Mutating an antibody Fv against a Eucalyptus KH domain protein

The target is a KH type-2 domain-containing protein from Eucalyptus.

Target sequence: MARKVVIDLMTEDNTRKAKARTIATSAATDVISTRYVGERGTMLEVIAERIEADTVVGKIRKEAKLRDAKLISVGDQN

Starting Fv, with heavy and light chains each numbered sequentially: VH: EVQLVQSGAEVKKPGESLKISCKGSGYTFTKYWIGWVRQMPGKGLEWMGIIFPKSSNTRYSPSFQGQVTISADKSITTAYLQWSSLKASDTAMYYCARGMKGIETALEHWGQGTLVTVSS VL: DIVMTQTPLSSPVTLGQPASISCRSSQSLEESPNPLLFYWLQQRPGQPPRLLIYEIFIRASGVPDRFSGSGAGTDFTLKISRVEAEDVGVYYCMQGAFDPPTFGGGTKVEIK

Predicted starting complex, target first:
């Protein structure tokens, strides 16, 4: 059963957003999709078979230099 | 090196069935979306549909829903596009393409194409 | 379906000169949950398409820096700063922001 994680990156910077997606894709197991969501596209949605949300947020904060990134939701996807 | 190798050119008559193949290598086949794209002679590109081989989750463009079947056999790392009854208007080049990990619409790697000619 | 309209249809260019290709979507991609799913592809004569630009402006691996993408909403542009002989071919825009994904009609770049 796949997991759905939504992380608010708290940025509109496309370079930093792309780096955050790469970090999430590398850290999660068997990523199915990634999307930017929310009104200003600041949230990263990741659907994967296995994803440790707190670990991914921590990596995004440190490696993409997005200190204000925060977890919005974690849930099952179908 | 990621490679998508497609089956060879086909010459068929209207009403015949056909199944063309796209064999992936150099990556974990079951973890990436595979899509099919049609290019009619002298025309642009048309997105036909995609499959995620691990789950067989398949989505079609409305223009191709019910017209073709997209499938995959993960034991031989191969995706398929098939018709039950070809029409002359199916004459085209057909490409398979693999999406970037996690971005199924970012078609990063492409097969060489399979030319299908349907004529009486 | 979202219609992607490219201009010009044909762009004859002198070697070493810039080229600029426009793509307009029939609906703003900002109305999608994921407005960054916009791409440029190159198809050299006799070859399959090749991904050039993804997410509007990010060059795919191996794409030279003379290619750049820009745009938002309904209007997108691919620029080639100095056209080389190997750049001859047809360029397609593609949106993935709405289902189904759709391509533009293509812009042929050729050396005059």

All structures and effects on binding described here are computed estimates, and none has been tested by experiment.

The first variant is heavy G102→D/light L36→F. Heavy G102, in CDR-H3, hydrogen-bonds through its backbone to target T34, while light L36, in CDR-L1, rests against target N14 and Y36. The predicted effect on binding is unfavorable, so the starting design remains the incumbent. The variant cannot be placed reliably on the target. A side chain at heavy 102 may obstruct the close backbone approach that glycine allows, but either mutation could be responsible.

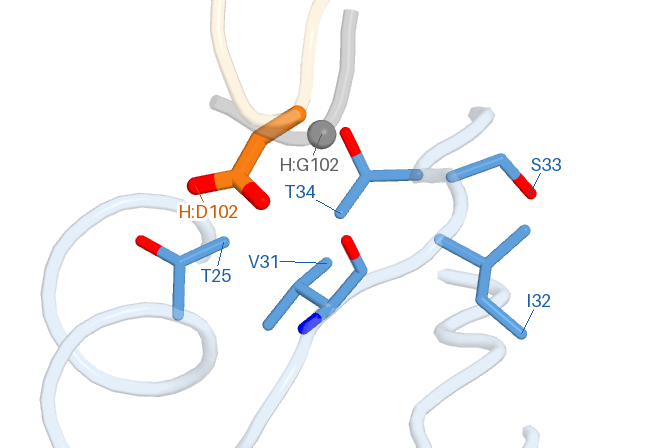
Heavy G102→D, with the old residue in gray, the new side chain in orange, and target T25 and V31 through T34 in blue. In every panel, a dashed line is a polar contact in that particular model; the text counts only contacts that most of the models share.

In heavy I103→V/light N34→T, the original CDR-H3 isoleucine lies against target R21 and the CDR-L1 asparagine against target R35. Relative to the incumbent, the pair is predicted to make a poorer binder, and it is dropped. No dependable complex emerges, so the idea that the new side chains fit these arginines less well is only a guess.

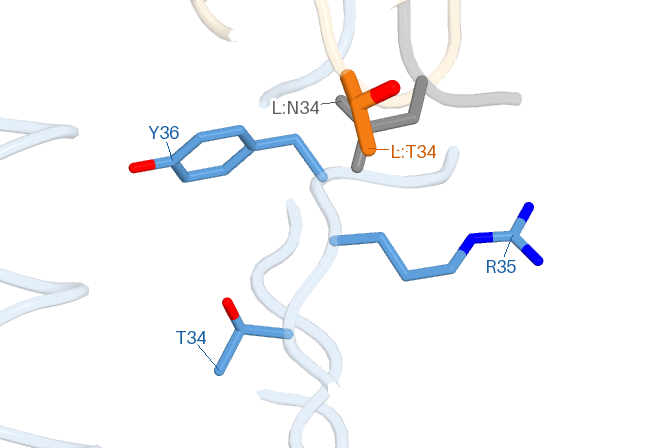
Light N34→T beside target T34, R35 and Y36.

Light N34→I changes only the asparagine that meets target R35. The model suggests that affinity is lower than before, and the incumbent stays. The binding geometry is again uncertain, but this mutation stands alone, so the position may need asparagine's polar amide or its shape.

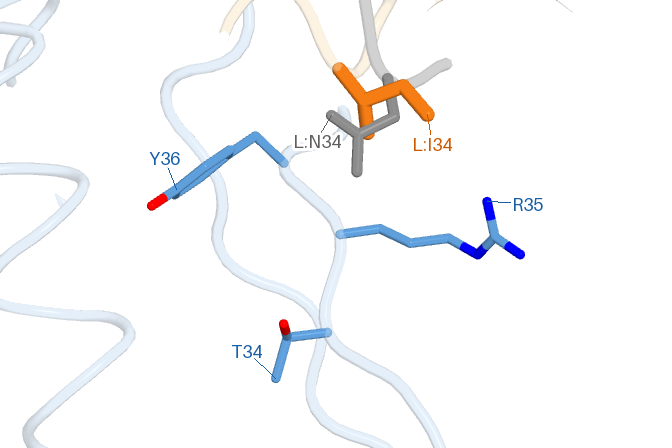
Light N34→I beside target T34, R35 and Y36.

Heavy I103→R replaces the hydrophobic side chain on target R21 with a long, positively charged one. The computed verdict is favorable, and this variant becomes the incumbent. Heavy R103 still lies along target R21 and adds a hydrogen bond to target T22. Its reach and polar tip plausibly outweigh the cost of bringing like charges together.

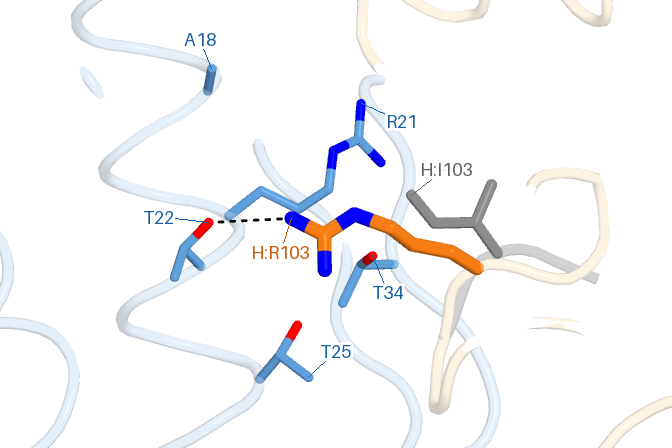
Heavy I103→R with target A18, R21, T22, T25 and T34.

Heavy G102→L/E104→D alters the glycine bonded to target T34 and a CDR-H3 glutamate that grazes target S33. Compared with the incumbent, this is expected to be a far poorer binder, and it is discarded. There is no trustworthy structure to inspect. Leucine could crowd the backbone pairing, although the shortened acid may also contribute.

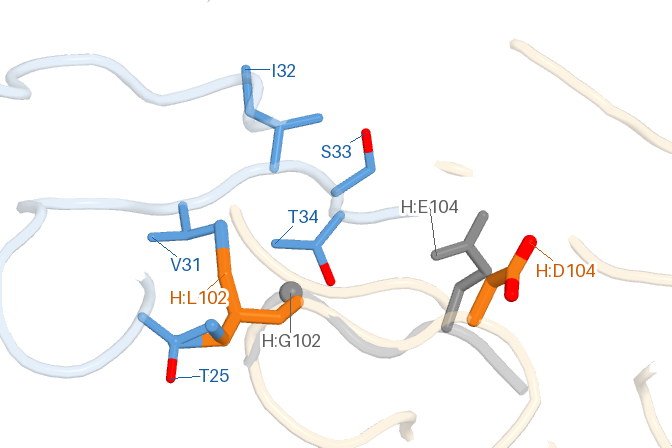
Heavy G102→L/E104→D near target T25 and V31 through T34.

Heavy G102→S/R103→K puts a small side chain on the glycine facing target T34 and exchanges the arginine that contacts target R21 and T22. Modeled affinity falls far below the incumbent's, and neither mutation is kept. The complex is again poorly defined. Even serine may be too much at heavy 102, or lysine may fail to reproduce arginine's contacts.

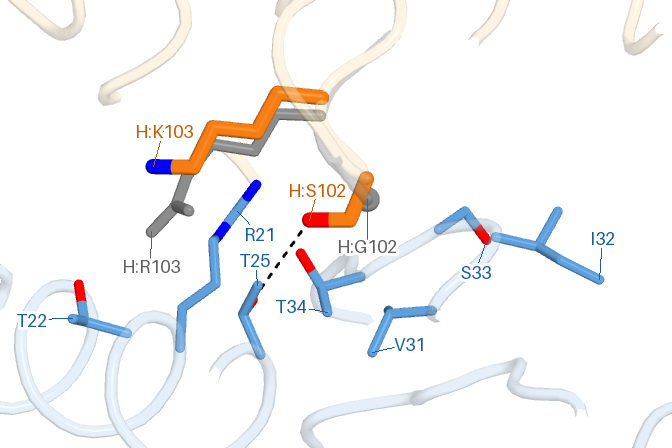
Heavy G102→S/R103→K near target R21, T22, T25 and V31 through T34.

Light P33→K replaces a CDR-L1 proline that sits against target V37. The prediction for binding is neutral, so proline stays. Lysine keeps that contact, reaches target G38 and hydrogen-bonds to its backbone. The new bond may only repay the cost of ordering a flexible side chain and displacing water.

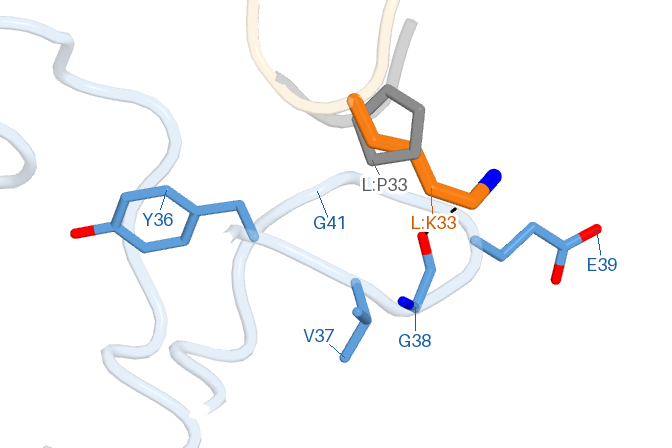
Light P33→K with target Y36, V37, G38, E39 and G41.

Light F57→Y adds a hydroxyl to a CDR-L2 ring that, in the incumbent, leans on target A18. The result is a poorer predicted binder, and phenylalanine is retained. Tyrosine makes no consistent contact with the target, which suggests that its hydroxyl is hard to accommodate against this helix.

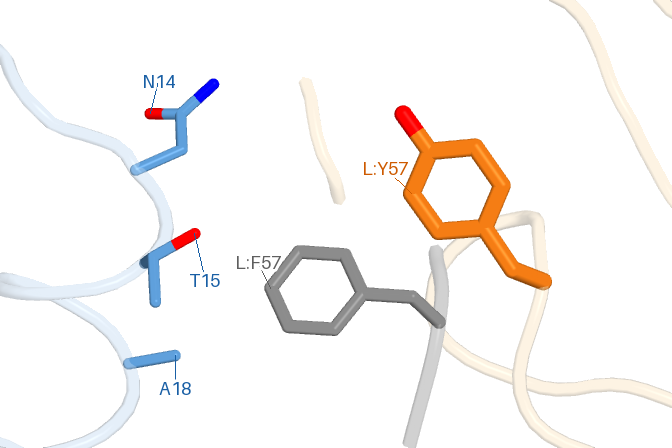
Light F57→Y beside target N14, T15 and A18.

Heavy K101→P/light P35→G changes a CDR-H3 lysine resting on target V31 and a CDR-L1 proline that brushes target N14 and K17. The model puts affinity far higher than before, and both mutations enter the incumbent. Heavy P101 only skims target T25 and V31, and light G35 has no persistent contact. Elsewhere, light L36 gains contact with target Y36 and light F57 with target N14, while light N34 loses contact with target R35. The benefit may come from loop shape, with proline stiffening CDR-H3 or glycine relaxing CDR-L1, but neither mutation can be credited alone.

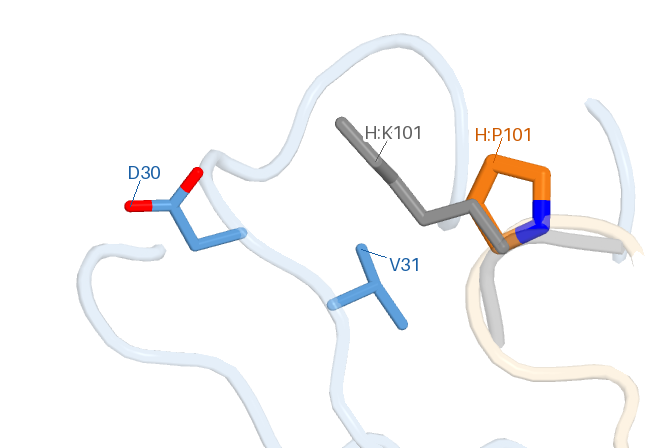
Heavy K101→P beside target D30 and V31.

Light E30→N/P33→H changes two CDR-L1 residues. The glutamate hydrogen-bonds to target N14, and the proline now lightly touches target K17, Y36, G38 and G41. The computed effect on binding is strongly unfavorable, and the incumbent stands. Light N30 has no stable partner and light H33 lies against target G41, while heavy G102 gains a backbone hydrogen bond with target V31. Losing the bond to target N14 is a plausible cause, though histidine may share the blame.

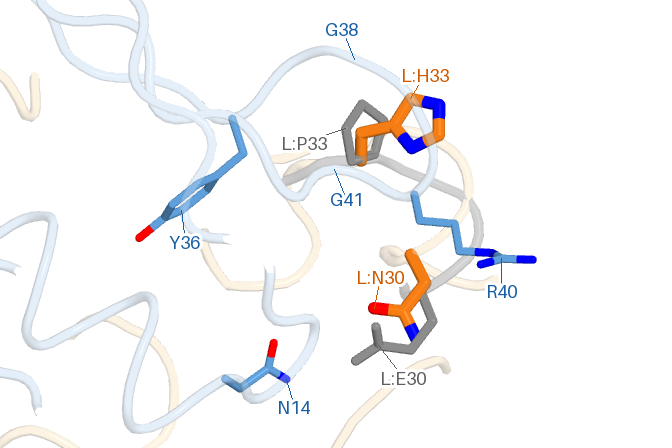
Light E30→N/P33→H with target N14, Y36, G38, R40 and G41.

Light F57→Y is now made in the current incumbent, where the phenylalanine covers target N14, T15 and A18. It is predicted to make a far poorer binder and is set aside. Of those partners, tyrosine keeps only target T15. The penalty may be larger this time because the ring has a closer fit to lose.

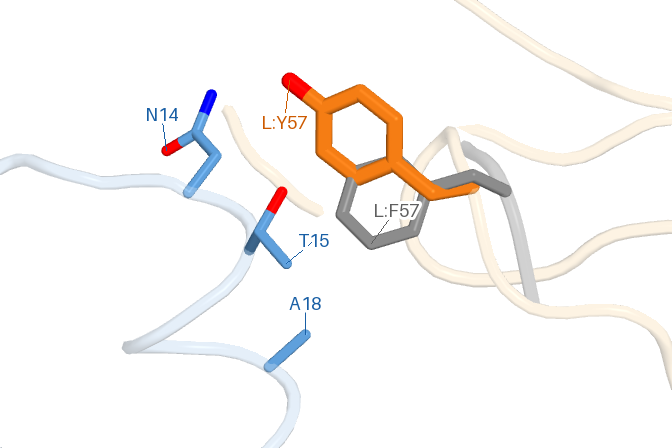
Light F57→Y with target N14, T15 and A18.

Light L37→D puts an acid in place of a CDR-L1 leucine that just reaches target R21. The model suggests higher affinity than before, and the mutation joins the incumbent. Aspartate forms a salt bridge with target R21, and light E55 gains contact with target A18 and a hydrogen bond to target Y36. In exchange, heavy G102 loses part of its hydrogen bonding to target T34, heavy R103 loses its bond to target T22, and light L36 leaves target A18. The charge pairing probably outweighs these losses, and it may ease the repulsion between target R21 and heavy R103.

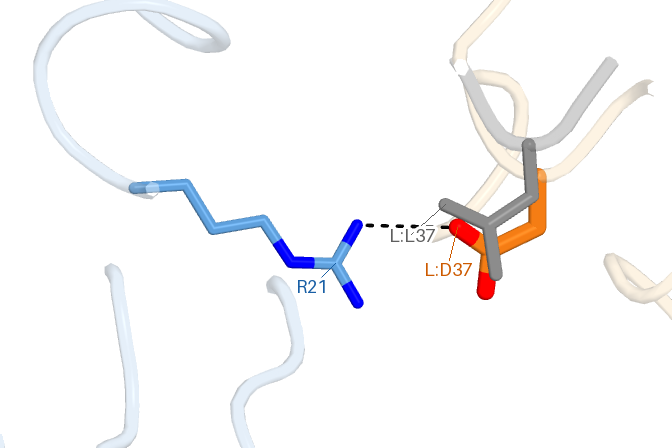
Light L37→D beside target R21.

Light N34→F replaces an asparagine that now lies against target R35 and Y36 and hydrogen-bonds to the backbone of the latter. The prediction is strongly unfavorable, so asparagine stays. Phenylalanine touches only target R35, and light P33 comes away from target V37. Heavy G102 and R103 regain their bonds to target T34 and T22, apparently without compensating. As with isoleucine, the likely problem is a side chain that cannot do the amide's hydrogen bonding.

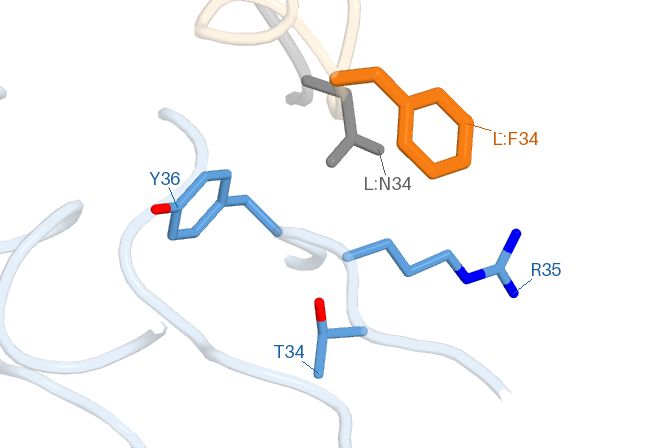
Light N34→F beside target T34, R35 and Y36.

Light P33→S swaps the proline on target V37 for a small polar residue. Relative to the incumbent, it gives a roughly equivalent predicted binder and is not adopted. Serine keeps that contact and hydrogen-bonds to the backbone of target G38, as lysine does. The bond again seems to bring little net benefit, perhaps because proline's rigidity is given up.

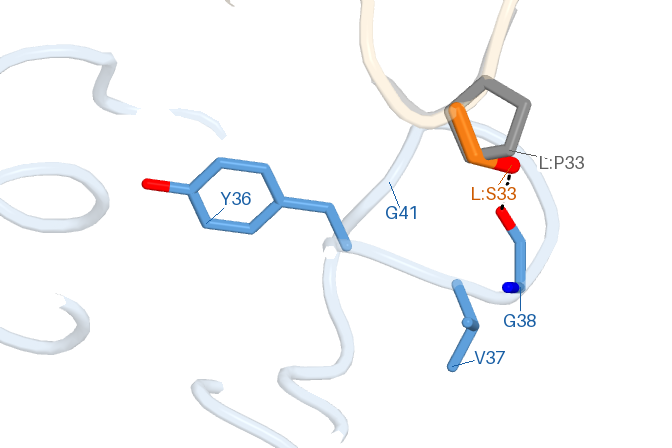
Light P33→S with target Y36, V37, G38 and G41.

Light N34→W/L36→Y brings aromatic rings to two CDR-L1 positions. The asparagine contacts target R35 and bonds to the backbone of target Y36, and the leucine nestles among target N14, K17 and Y36. Modeled affinity is far lower than before, and the incumbent is unchanged. Tryptophan contacts only target R35, while the new tyrosine hydrogen-bonds to target N14 and K17 and lies against target N14 and Y36. Heavy K54 gains a salt bridge with target D30, and heavy G102 and R103 recover their bonds to target T34 and T22. However, light P33 loses target V37 and light F57 loses target A18. Removing the asparagine could explain the decline, so the tyrosine's own effect remains unknown.

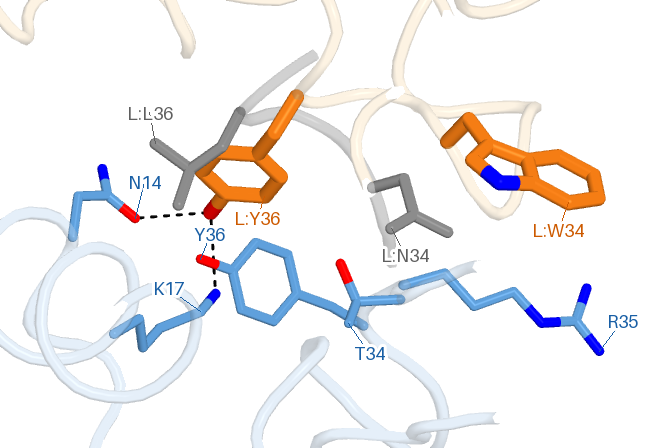
Light N34→W/L36→Y with target N14, K17, T34, R35 and Y36.

The best design overall carries heavy K101→P/I103→R and light P35→G/L37→D. It is predicted to bind far better than the starting Fv, and its interface is modeled with confidence.

Final sequence: VH: EVQLVQSGAEVKKPGESLKISCKGSGYTFTKYWIGWVRQMPGKGLEWMGIIFPKSSNTRYSPSFQGQVTISADKSITTAYLQWSSLKASDTAMYYCARGMPGRETALEHWGQGTLVTVSS VL: DIVMTQTPLSSPVTLGQPASISCRSSQSLEESPNGLDFYWLQQRPGQPPRLLIYEIFIRASGVPDRFSGSGAGTDFTLKISRVEAEDVGVYYCMQGAFDPPTFGGGTKVEIK

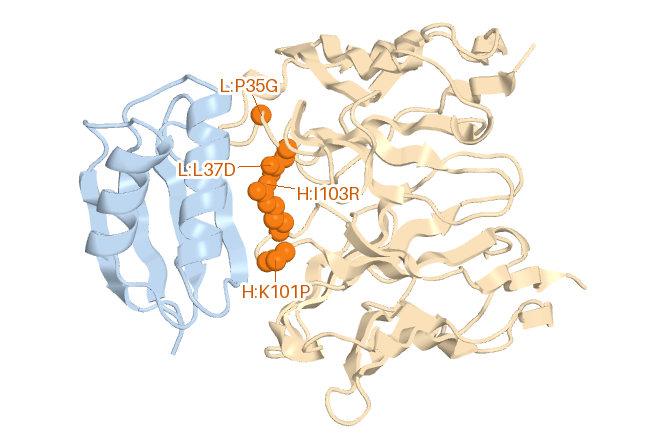
The whole final complex, with the target in pale blue, the binder in pale orange, and side chains that differ from the start as orange spheres.

The predictions favor a binder that engages both the target's helix and its neighboring strands. On the helix, target R21 is best met by acids at light 37 and 55, with arginine preferred to isoleucine at heavy 103. Light 57 favors phenylalanine over tyrosine against target N14, T15 and A18, and leucine at light 36 spans the helix and target Y36.

Along the strands, the favored design hydrogen-bonds to the target's backbone, from heavy W33 to target I32, heavy G102 to target T34, and light N34 to target Y36. Hydrophobic or aromatic replacements at light 34 are best avoided. Glycine is the safest choice at heavy 102, although every replacement there comes with a second mutation. Heavy F52 covers target I32, and heavy K31, K54 and E104 form salt bridges with target D30, E49 and R35, respectively, though none of these is varied alone.

The predictions also favor proline at heavy 101 together with glycine at light 35, probably for the loop shapes they allow. Light 33 accepts lysine or serine without gain, whereas histidine there combined with asparagine at light 30 is strongly disfavored.